Side-chain swaps in a nanobody against a Porphyromonas DUF4878 protein

The target is a DUF4878 domain-containing protein from Porphyromonas, or possibly one domain of it: MKRWKIGAALFAAALMAGCSSSGPKDAVKNFSENMAKQKYEEAKKYCTERTNKLVDLYGALGGEAKPNYKFTFIKDSIVEKEAWVTYLDFEDDTTTVHVVNIDNKWLVDEAIGK

The starting nanobody, numbered sequentially along its chain, is: ELQLVESGGGLVQAGGSLTVSCAASGDTFILILMGWSRQAPGKERELVAEIYLSGKTRYADTVKGRFTISRDNAKNTLYLQMNSLKPEDTAMYYCAALQERYGEYTNHWGQGTQVTVSG

Computed backbone of the complex, before any changes:
């Protein structure tokens, strides 16, 4: 009986830790760092389904990976289930990206562009 | 509905220059990304250049330094300036746009304009 409860608790804790992507800033970090490494399928885990079309078009041109890129946060603005994150991207441009919360996940959404 | 119409293709000698244009008309909504692709006979279509609504540009390695993409948002017109043309640049050049309409993204292509580089 105690092993069952311990197993269930560890299993639940592992699941929550695996799903603990935190705020809009972290969604942009994971998205942009994976894009910089040209890990496009991994990057898609951090963006909306419609943004996948942008990822595919971006990847189709190819180019040189930036594997040493480190996400550089500048500021964000969060209003309910929407956010705008300003950061230094892997092409050395300051940009602001829209992020939305869908089913308790913050996802990059380029639909509103800046 | 959105219409994309290319123009400016033609015959040019190797080492020459040519500009192709793409006019976007109709219900344009928001064109968040525009670009050029090309297809040579017997080959797969390939992306050549992209330009974002912000004005940021990207190029295929095969054309970097020779081709320049630009857009005029007031005229809804896309341009590709092609310099130092080579016979391997011979292709049908297609305008492409990623349109945002009612929260959805859709891809659109024009009919193409032929660029032929001789010599």
């Amino acid at each position: 009986m105690k092993r069952w409860k311990i197993g269930a608790a560890l299993f639940a804790a592992a699941l929550m830790a695996g799903c603990s992507s935190s705020g809009p800033k972290d969604a942009v970090k994971n998205f942009s760092e994976n894009m910089a490494k040209q890990k496009y399928e991994e990057a898609k885990k951090y963006c909306t389904e419609r943004t996948n079309k942008l990822v595919d078009l971006y990847g189709a041109l190819g180019g040189e990976a930036k594997p040493n890129y480190k996400f550089t946060f500048i500021k964000d603005s969060i209003v309910e289930k929407e956010a705008w994150v300003t950061y230094l991207d892997f092409e050395d441009d300051t940009t602001t990206v829209h992020v939305v919360n869908i089913d308790n996940k913050w996802l990059v959404d380029e639909a509103i562009g800046k | 509905e959105l219409q994309l119409v290319e123009s400016g293709g033609g015959l040019v000698q190797a080492g020459g220059s040519l500009t192709v244009s793409c006019a976007a008309s109709g219900d344009t909504f928001i064109l968040i990304l525009m670009g050029w692709s090309r297809q040579a006979p017997g080959k797969e279509r390939e992306l050549v250049a992209e330009i974002y609504l912000s004005g940021k540009t990207r190029y295929a390695d095969t054309v970097k330094g020779r081709f320049t993409i630009s857009r005029d948002n007031a005229k809804n017109t896309l341009y590709l300036q092609m310099n130092s043309l080579k016979p391997e640049d011979t292709a049908m050049y297609y305008c492409a746009a990623l349109q945002e309409r009612y929260g959805e993204y859709t891809n659109h292509w024009g009919q193409g304009t032929q660029v032929t580089v001789s010599g």

All structures and outcomes here come from computational prediction, and none is measured in an experiment.

Q: The starting nanobody is the first template. What do the CDR3 swaps Glu100Asp, Tyr105Met and Asn107Met do to it in round 1?

A: They are predicted to destabilize the complex, so the template stays. The shorter Asp100 loses the salt bridge to target Arg50. Met105 rests on target Lys53 but gives up the tyrosine's packing against target Arg50 and Leu54 and its hydrogen bond to the target Glu110 backbone. Met107 gains contact with target Asp56, Leu57 and Ala60 as the binder shifts. The losses probably outweigh this gain, though no single swap can be blamed.

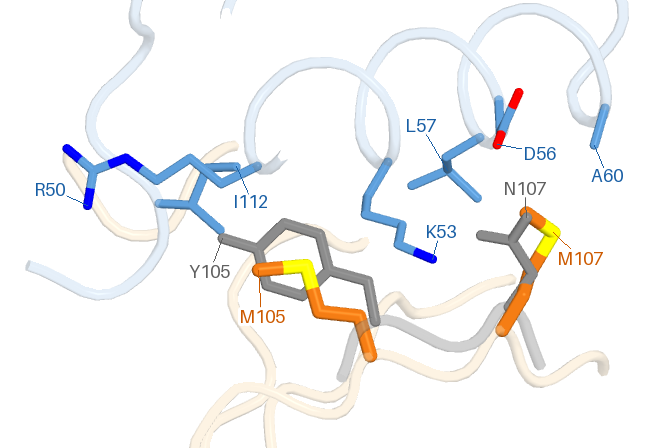
Tyr105Met and Asn107Met near target Arg50, Lys53 and Leu57, with the old binder laid onto the new pose, old side chains gray, new ones orange and target residues blue. Only one of the repeated predictions is pictured each time, with dashes for its possible hydrogen bonds; only those that persist from model to model count as bonds in the text.

Q: Round 2 combines Ile32Leu in CDR1 with Leu98Arg and Tyr105Trp in CDR3. How does the complex respond?

A: The modelled interaction gets much weaker, and the swaps are dropped. In the template, Ile32, Leu98 and Tyr105 all touch target Leu54, and Leu98 also lies against Lys53 and Leu57 of the same target helix. The variant cannot be placed reliably. A charged arginine on this largely nonpolar surface is a plausible cause, but it is not tested alone.

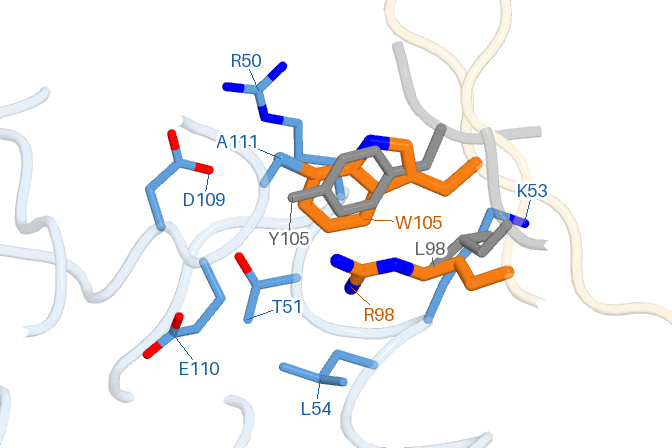
Tyr105Trp and Leu98Arg, with target Arg50, Lys53, Leu54 and Glu110.

Q: What follows from Arg58Trp, in CDR2, in round 3?

A: This swap is computed to be strongly unfavorable and is not kept. The binder's Arg58 hydrogen-bonds to the backbone of target Tyr58 and Gly62 and lies against target Tyr58 and Leu61. With tryptophan, no dependable binding arrangement emerges. A rigid, bulky ring probably cannot reproduce the reach and hydrogen bonding of arginine.

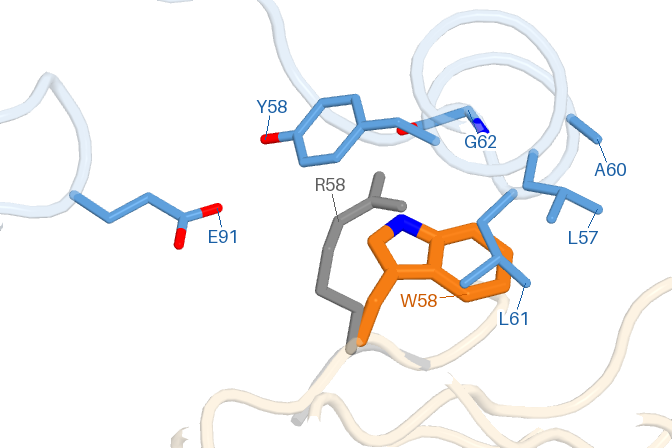
Arg58Trp, with the variant laid onto the earlier pose, beside target Tyr58, Leu61 and Gly62.

Q: Round 4 makes the CDR3 swap Leu98Phe. What is its effect?

A: It is predicted to be neutral, and the template keeps leucine. Phenylalanine still meets target Lys53 and Leu54 but leaves Leu57. The binder shifts, bringing its framework Ser37 against target Leu61 while its Leu33 parts from target Leu57. The site seems to accept either hydrophobic side chain, with gains and losses roughly cancelling.

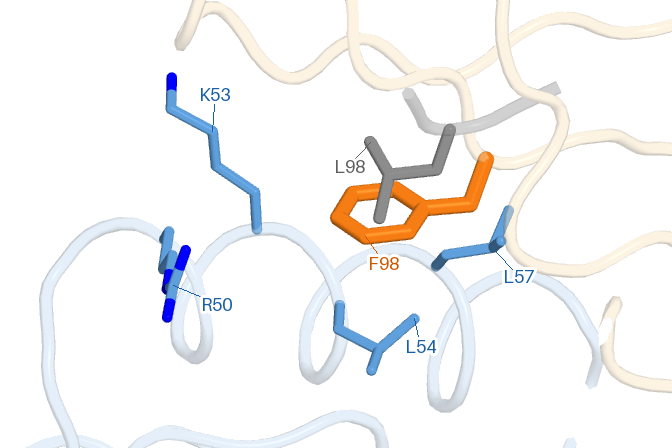
Leu98Phe among target Arg50, Lys53, Leu54 and Leu57.

Q: How does Tyr52Arg, in CDR2, fare in round 5?

A: It is predicted to stabilize the complex, and this variant becomes the template. Tyr52 only grazes target Tyr58, whereas Arg52 reaches the end of the target chain, hydrogen-bonding to the Gly113 backbone and lying along Lys114. A long, flexible hydrogen-bond donor appears to suit that stretch. The binder also moves, and its Leu47 gains a backbone-to-backbone hydrogen bond with target Leu61, so some of the benefit may be indirect.

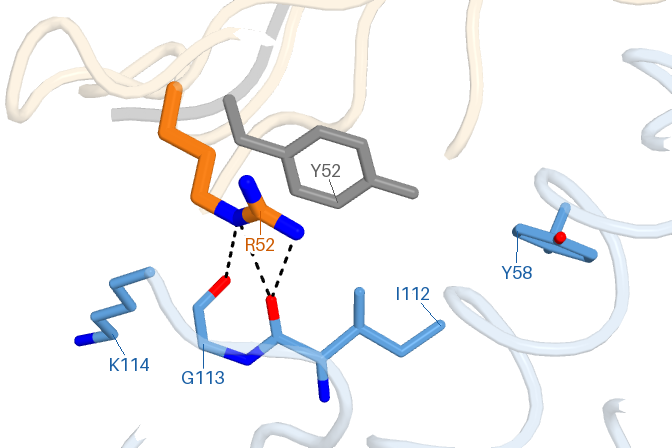
Tyr52Arg with target Tyr58, Gly113 and Lys114.

Q: With Arg52 in place, round 6 tries Tyr105Arg in CDR3. What happens?

A: The modelled interaction stays about as strong, and the template is unchanged. Here Tyr105 contacts target Arg50, Lys53 and Glu110 and hydrogen-bonds to the last. Arginine still lies against target Arg50 and Lys53 and bonds to the backbone of Arg50 and Glu110. However, it brings positive charge close to target Arg50, and binder Gly103 loses its hydrogen bond to that residue, which may offset the new bonds.

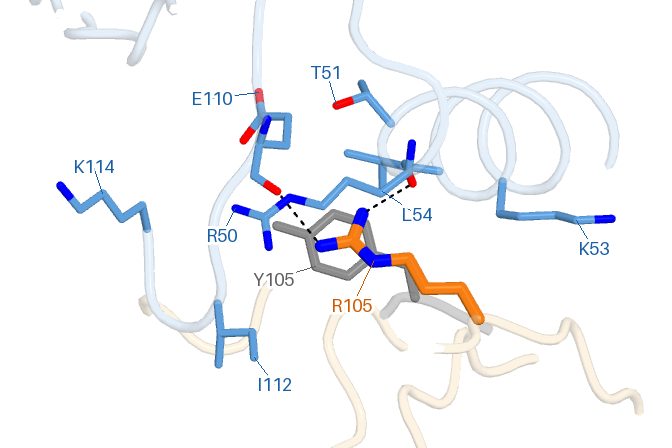
Tyr105Arg beside target Arg50, Lys53 and Glu110.

Q: What does Tyr105Asn do at the same position in round 7?

A: It is computed to be neutral, so tyrosine stays. The small amide hydrogen-bonds to the target Arg50 backbone and touches target Lys53, but no longer contacts target Glu110. Binder Gly103 again loses its bond, while binder Leu33 regains target Leu57. On this template, an aromatic ring at 105 appears dispensable.

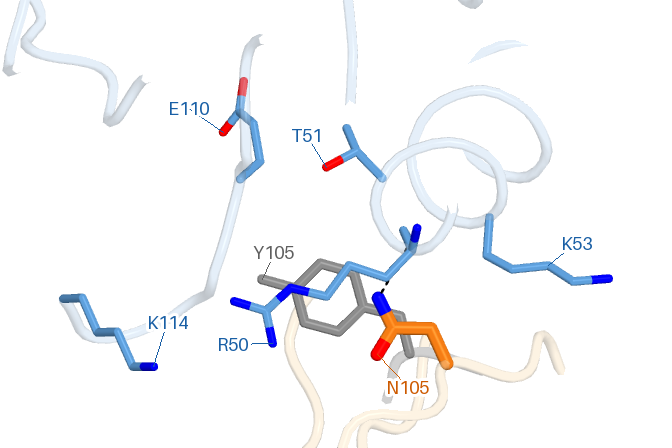
Tyr105Asn near target Arg50, Lys53 and Glu110.

Q: Round 8 tests Tyr105Trp by itself. How does it compare with the template?

A: Predicted stability is about the same, and the swap is not adopted. The larger ring adds target Thr51 and Leu54 to the surface that tyrosine covers, but lacks the hydrogen bond to target Glu110. This tolerance suggests that tryptophan is not the main problem in round 2, although the templates differ.

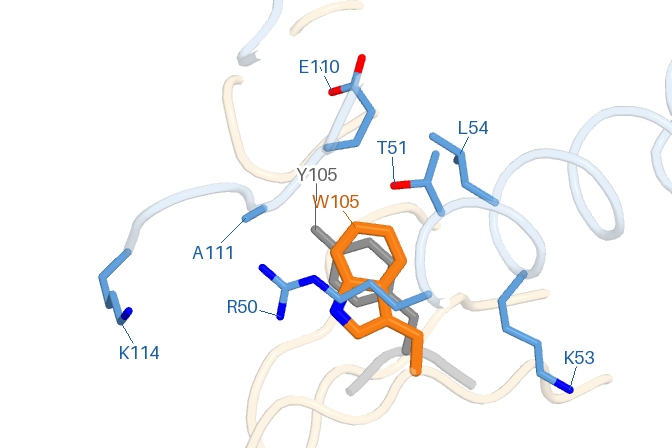
Tyr105Trp with target Arg50, Thr51, Lys53, Leu54 and Glu110.

Q: Round 9 joins Arg52Leu in CDR2 to Gly103Glu and Asn107Met in CDR3. What is the result?

A: The set is predicted to be deleterious and is discarded. Leu52 touches target Gly113, but its side chain cannot hydrogen-bond there. Met107 reaches target Leu57 and Leu61 at the cost of the asparagine's bond to the target Lys53 backbone, and binder Tyr105 slips off target Arg50 and Lys53. Glu103 does form a salt bridge with target Arg50. The lost backbone bonds may matter more than these gains, but the three effects cannot be separated.

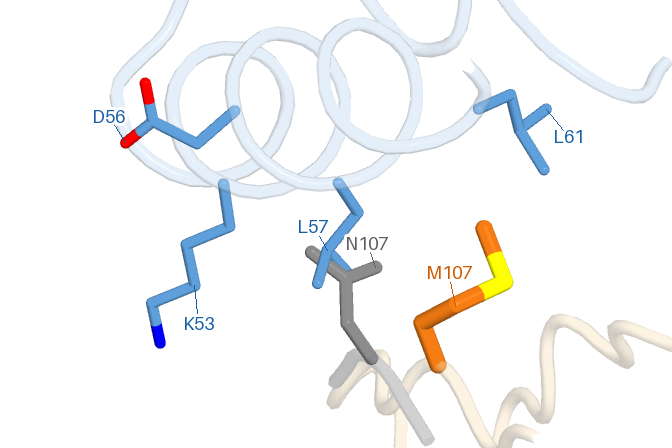
Asn107Met beside target Lys53, Leu57 and Leu61.

Q: In round 10, Glu50Thr in CDR2 accompanies Glu100Thr and Thr106Ser in CDR3. How does the design fare?

A: The modelled interaction gets stronger, and all three swaps enter the template. The contacts do little to explain why. Thr100 gives up the salt bridge to target Arg50, binder position 106 has no lasting contact before or after, and binder Leu47 gains contact with target Tyr58. The binder's Glu50 and Thr50 both merely skim target Leu61. Removing a charge beside that nonpolar residue might help, but this is conjecture.

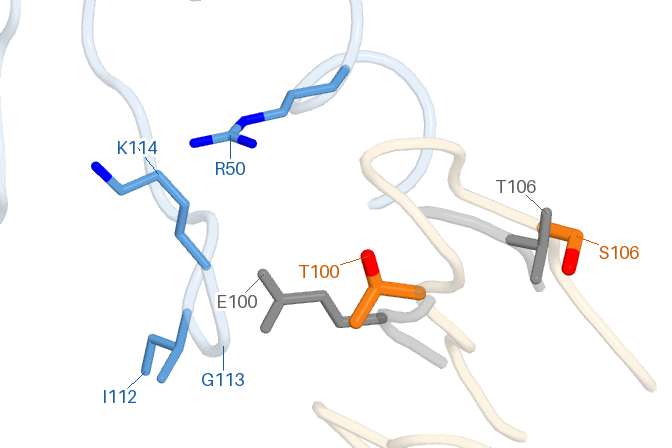
Glu100Thr and Thr106Ser, with target Arg50 and Ile112.

Q: Round 11 applies Tyr105Arg to this new template. What does it do here?

A: It is predicted to destabilize the complex severely, so Tyr105 remains. The ring now lies against target Arg50, Lys53 and Ala111, and the arginine variant has no trustworthy placement. The same swap is neutral in round 6, when the binder still has Glu50 and Glu100. Without those acids, another positive charge near target Arg50 and Lys53 may be harder to accommodate.

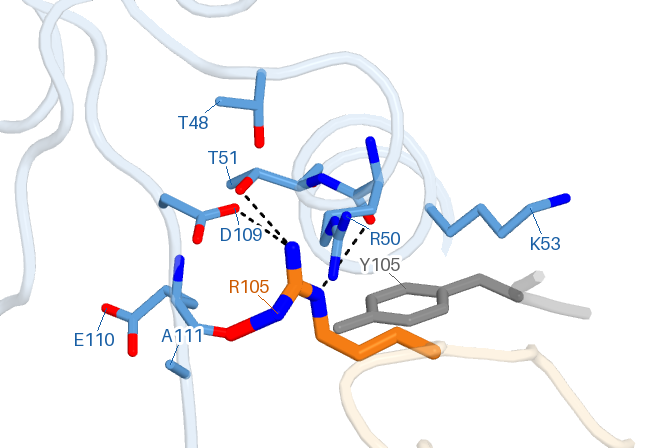
Tyr105Arg near target Arg50, Lys53 and Ala111.

Q: What comes of Ala96Phe, at the start of CDR3, in round 12?

A: It is computed to be highly unfavorable, and alanine is retained. Ala96 sits just at the edge of contact with target Leu57 and Leu61. The variant's position on the target is too uncertain to interpret, but a phenyl ring probably needs more room than there is against this helix.

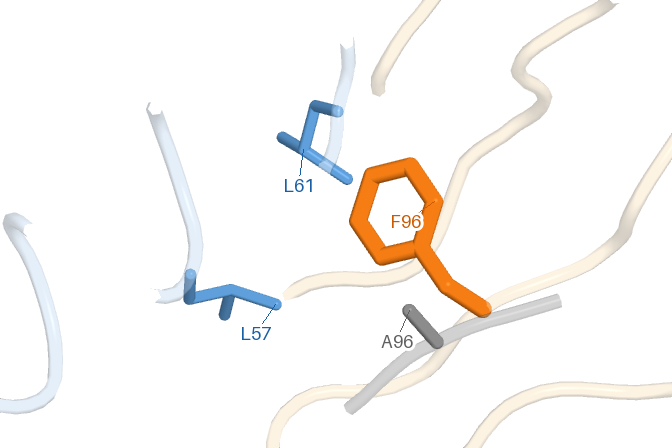
Ala96Phe with target Leu57 and Leu61.

Q: Round 13 takes the CDR1 swap Ile32Leu alone. What is the outcome?

A: The swap is predicted to be neutral and is not carried forward. Ile32 touches target Ile112 in this template, while leucine makes no lasting contact. Elsewhere, binder Arg58 picks up target Phe90. The contact at position 32 thus seems minor, which adds to the suspicion on Leu98Arg in round 2.

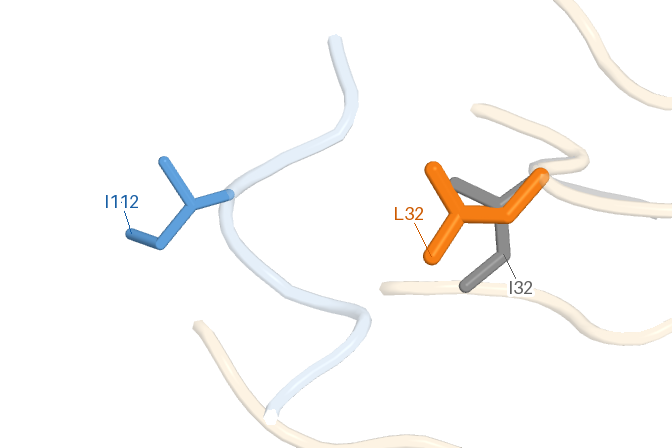
Ile32Leu and target Ile112.

Q: Round 14 changes each CDR, with Leu33Ile, Lys56His and Asn107Phe. How does the complex respond?

A: The modelled interaction becomes far weaker, and the template stands. Leu33 only brushes target Leu54 and Leu57, but Lys56 hydrogen-bonds to Thr95 on a target strand, and Asn107 bonds to the target Lys53 backbone while resting on target Leu57. No reliable complex is predicted for the variant. Histidine may be too short to replace lysine, and a phenyl ring cannot donate the asparagine's bond, but the individual effects are unknown.

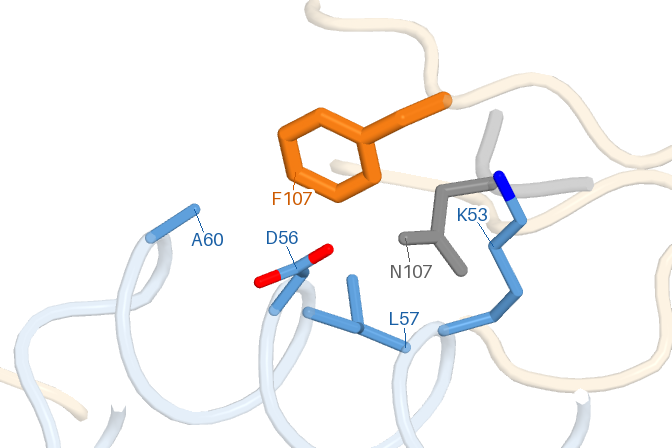
Asn107Phe beside target Lys53, Asp56, Leu57 and Ala60.

Q: In round 15, Thr100Glu returns a CDR3 position to its starting residue. What does that do?

A: It is predicted to be beneficial, and Glu100 joins the template. Thr100 hardly reaches target Ile112, and the glutamate holds no steady contact, so the earlier salt bridge does not explain the gain. Binder Tyr105 adds contact with target Thr51, while binder Leu47 leaves target Tyr58. Longer-range attraction to the target's basic residues is one possibility. The result also suggests that the gain in round 10 comes from Glu50Thr, Thr106Ser or both.

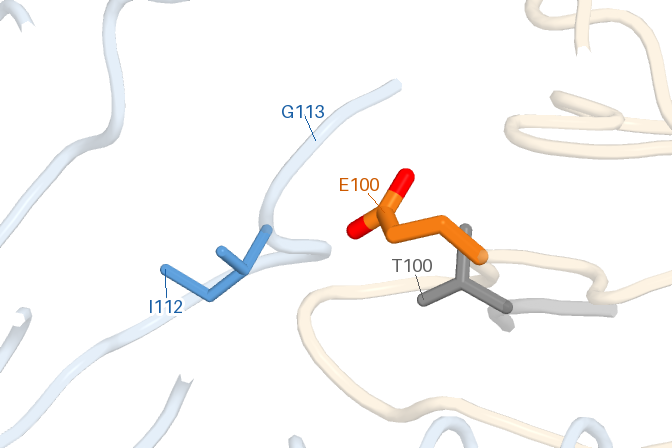
Thr100Glu with target Ile112 and Gly113.

Q: How does Gly103Ala, in CDR3, affect this template in round 16?

A: It is computed to make little difference, and glycine stays. Both residues hydrogen-bond to target Arg50 through their own backbone, which an added methyl group apparently leaves undisturbed. New contacts elsewhere, including a salt bridge from binder Arg58 to target Asp93, bring no clear benefit.

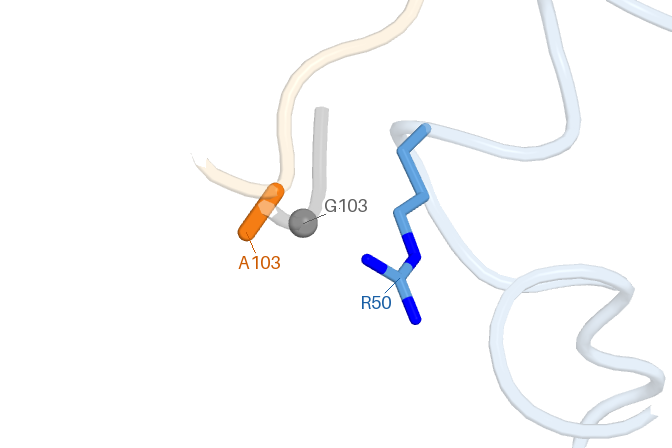
Gly103Ala next to target Arg50.

Q: Round 17 makes the swap Gly103Gln. What is its effect?

A: It is predicted to be neutral, leaving the template as it is. The backbone bond to target Arg50 persists, and the longer side chain adds no contact of its own. The main chain seems to be what matters here.

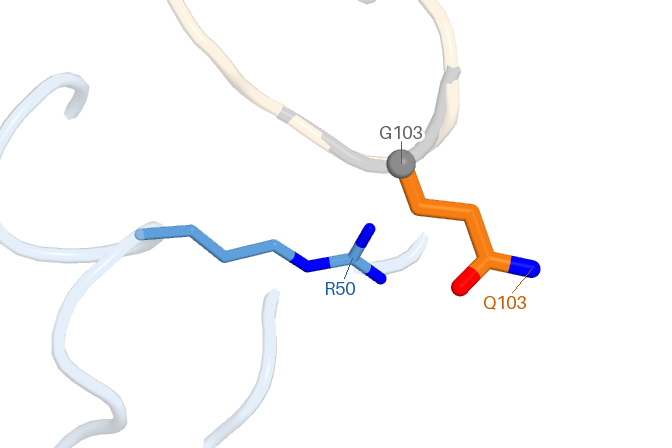
Gly103Gln next to target Arg50.

The best design overall is the template from round 15, which carries Glu50Thr, Tyr52Arg and Thr106Ser. Its interface is modelled with confidence, and its predicted interaction is far stronger than that of the starting nanobody.

Its sequence is: ELQLVESGGGLVQAGGSLTVSCAASGDTFILILMGWSRQAPGKERELVATIRLSGKTRYADTVKGRFTISRDNAKNTLYLQMNSLKPEDTAMYYCAALQERYGEYSNHWGQGTQVTVSG

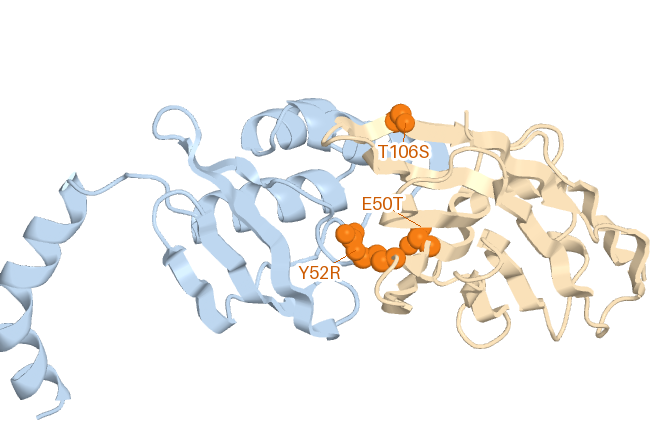
The whole final complex, with the target pale blue, the binder pale orange and the side chains that differ from the start as orange spheres.

The predictions favor a binder that covers the target's helical surface from Arg50 to Leu61 with nonpolar side chains and hydrogen-bonds to its backbone. In CDR3, a hydrophobic residue at 98 covers target Lys53 and Leu54, Tyr105 lies over target Arg50, Thr51 and Lys53, Asn107 bonds to the target Lys53 backbone, and the main chain at 103 holds target Arg50. Framework Ser37, Leu47 and Trp109, never varied here, gather around target Leu61.

In CDR2, the predictions favor long, basic side chains. In the final model, Arg52 forms a salt bridge with target Glu110 and lies along target Lys114, Lys56 bonds to target Thr95, and Arg58 rests on target Glu91. Glutamate is preferred to threonine at binder position 100, even without a steady contact, while positions 32 and 103 tolerate some change.

The clearest things to avoid are bulky rings at binder positions 58 and 96, and arginine at 105 when the acids at 50 and 100 are absent. Arginine at 98 and large nonpolar residues at 107 also look unfavorable in the models, though that evidence comes only from combined swaps.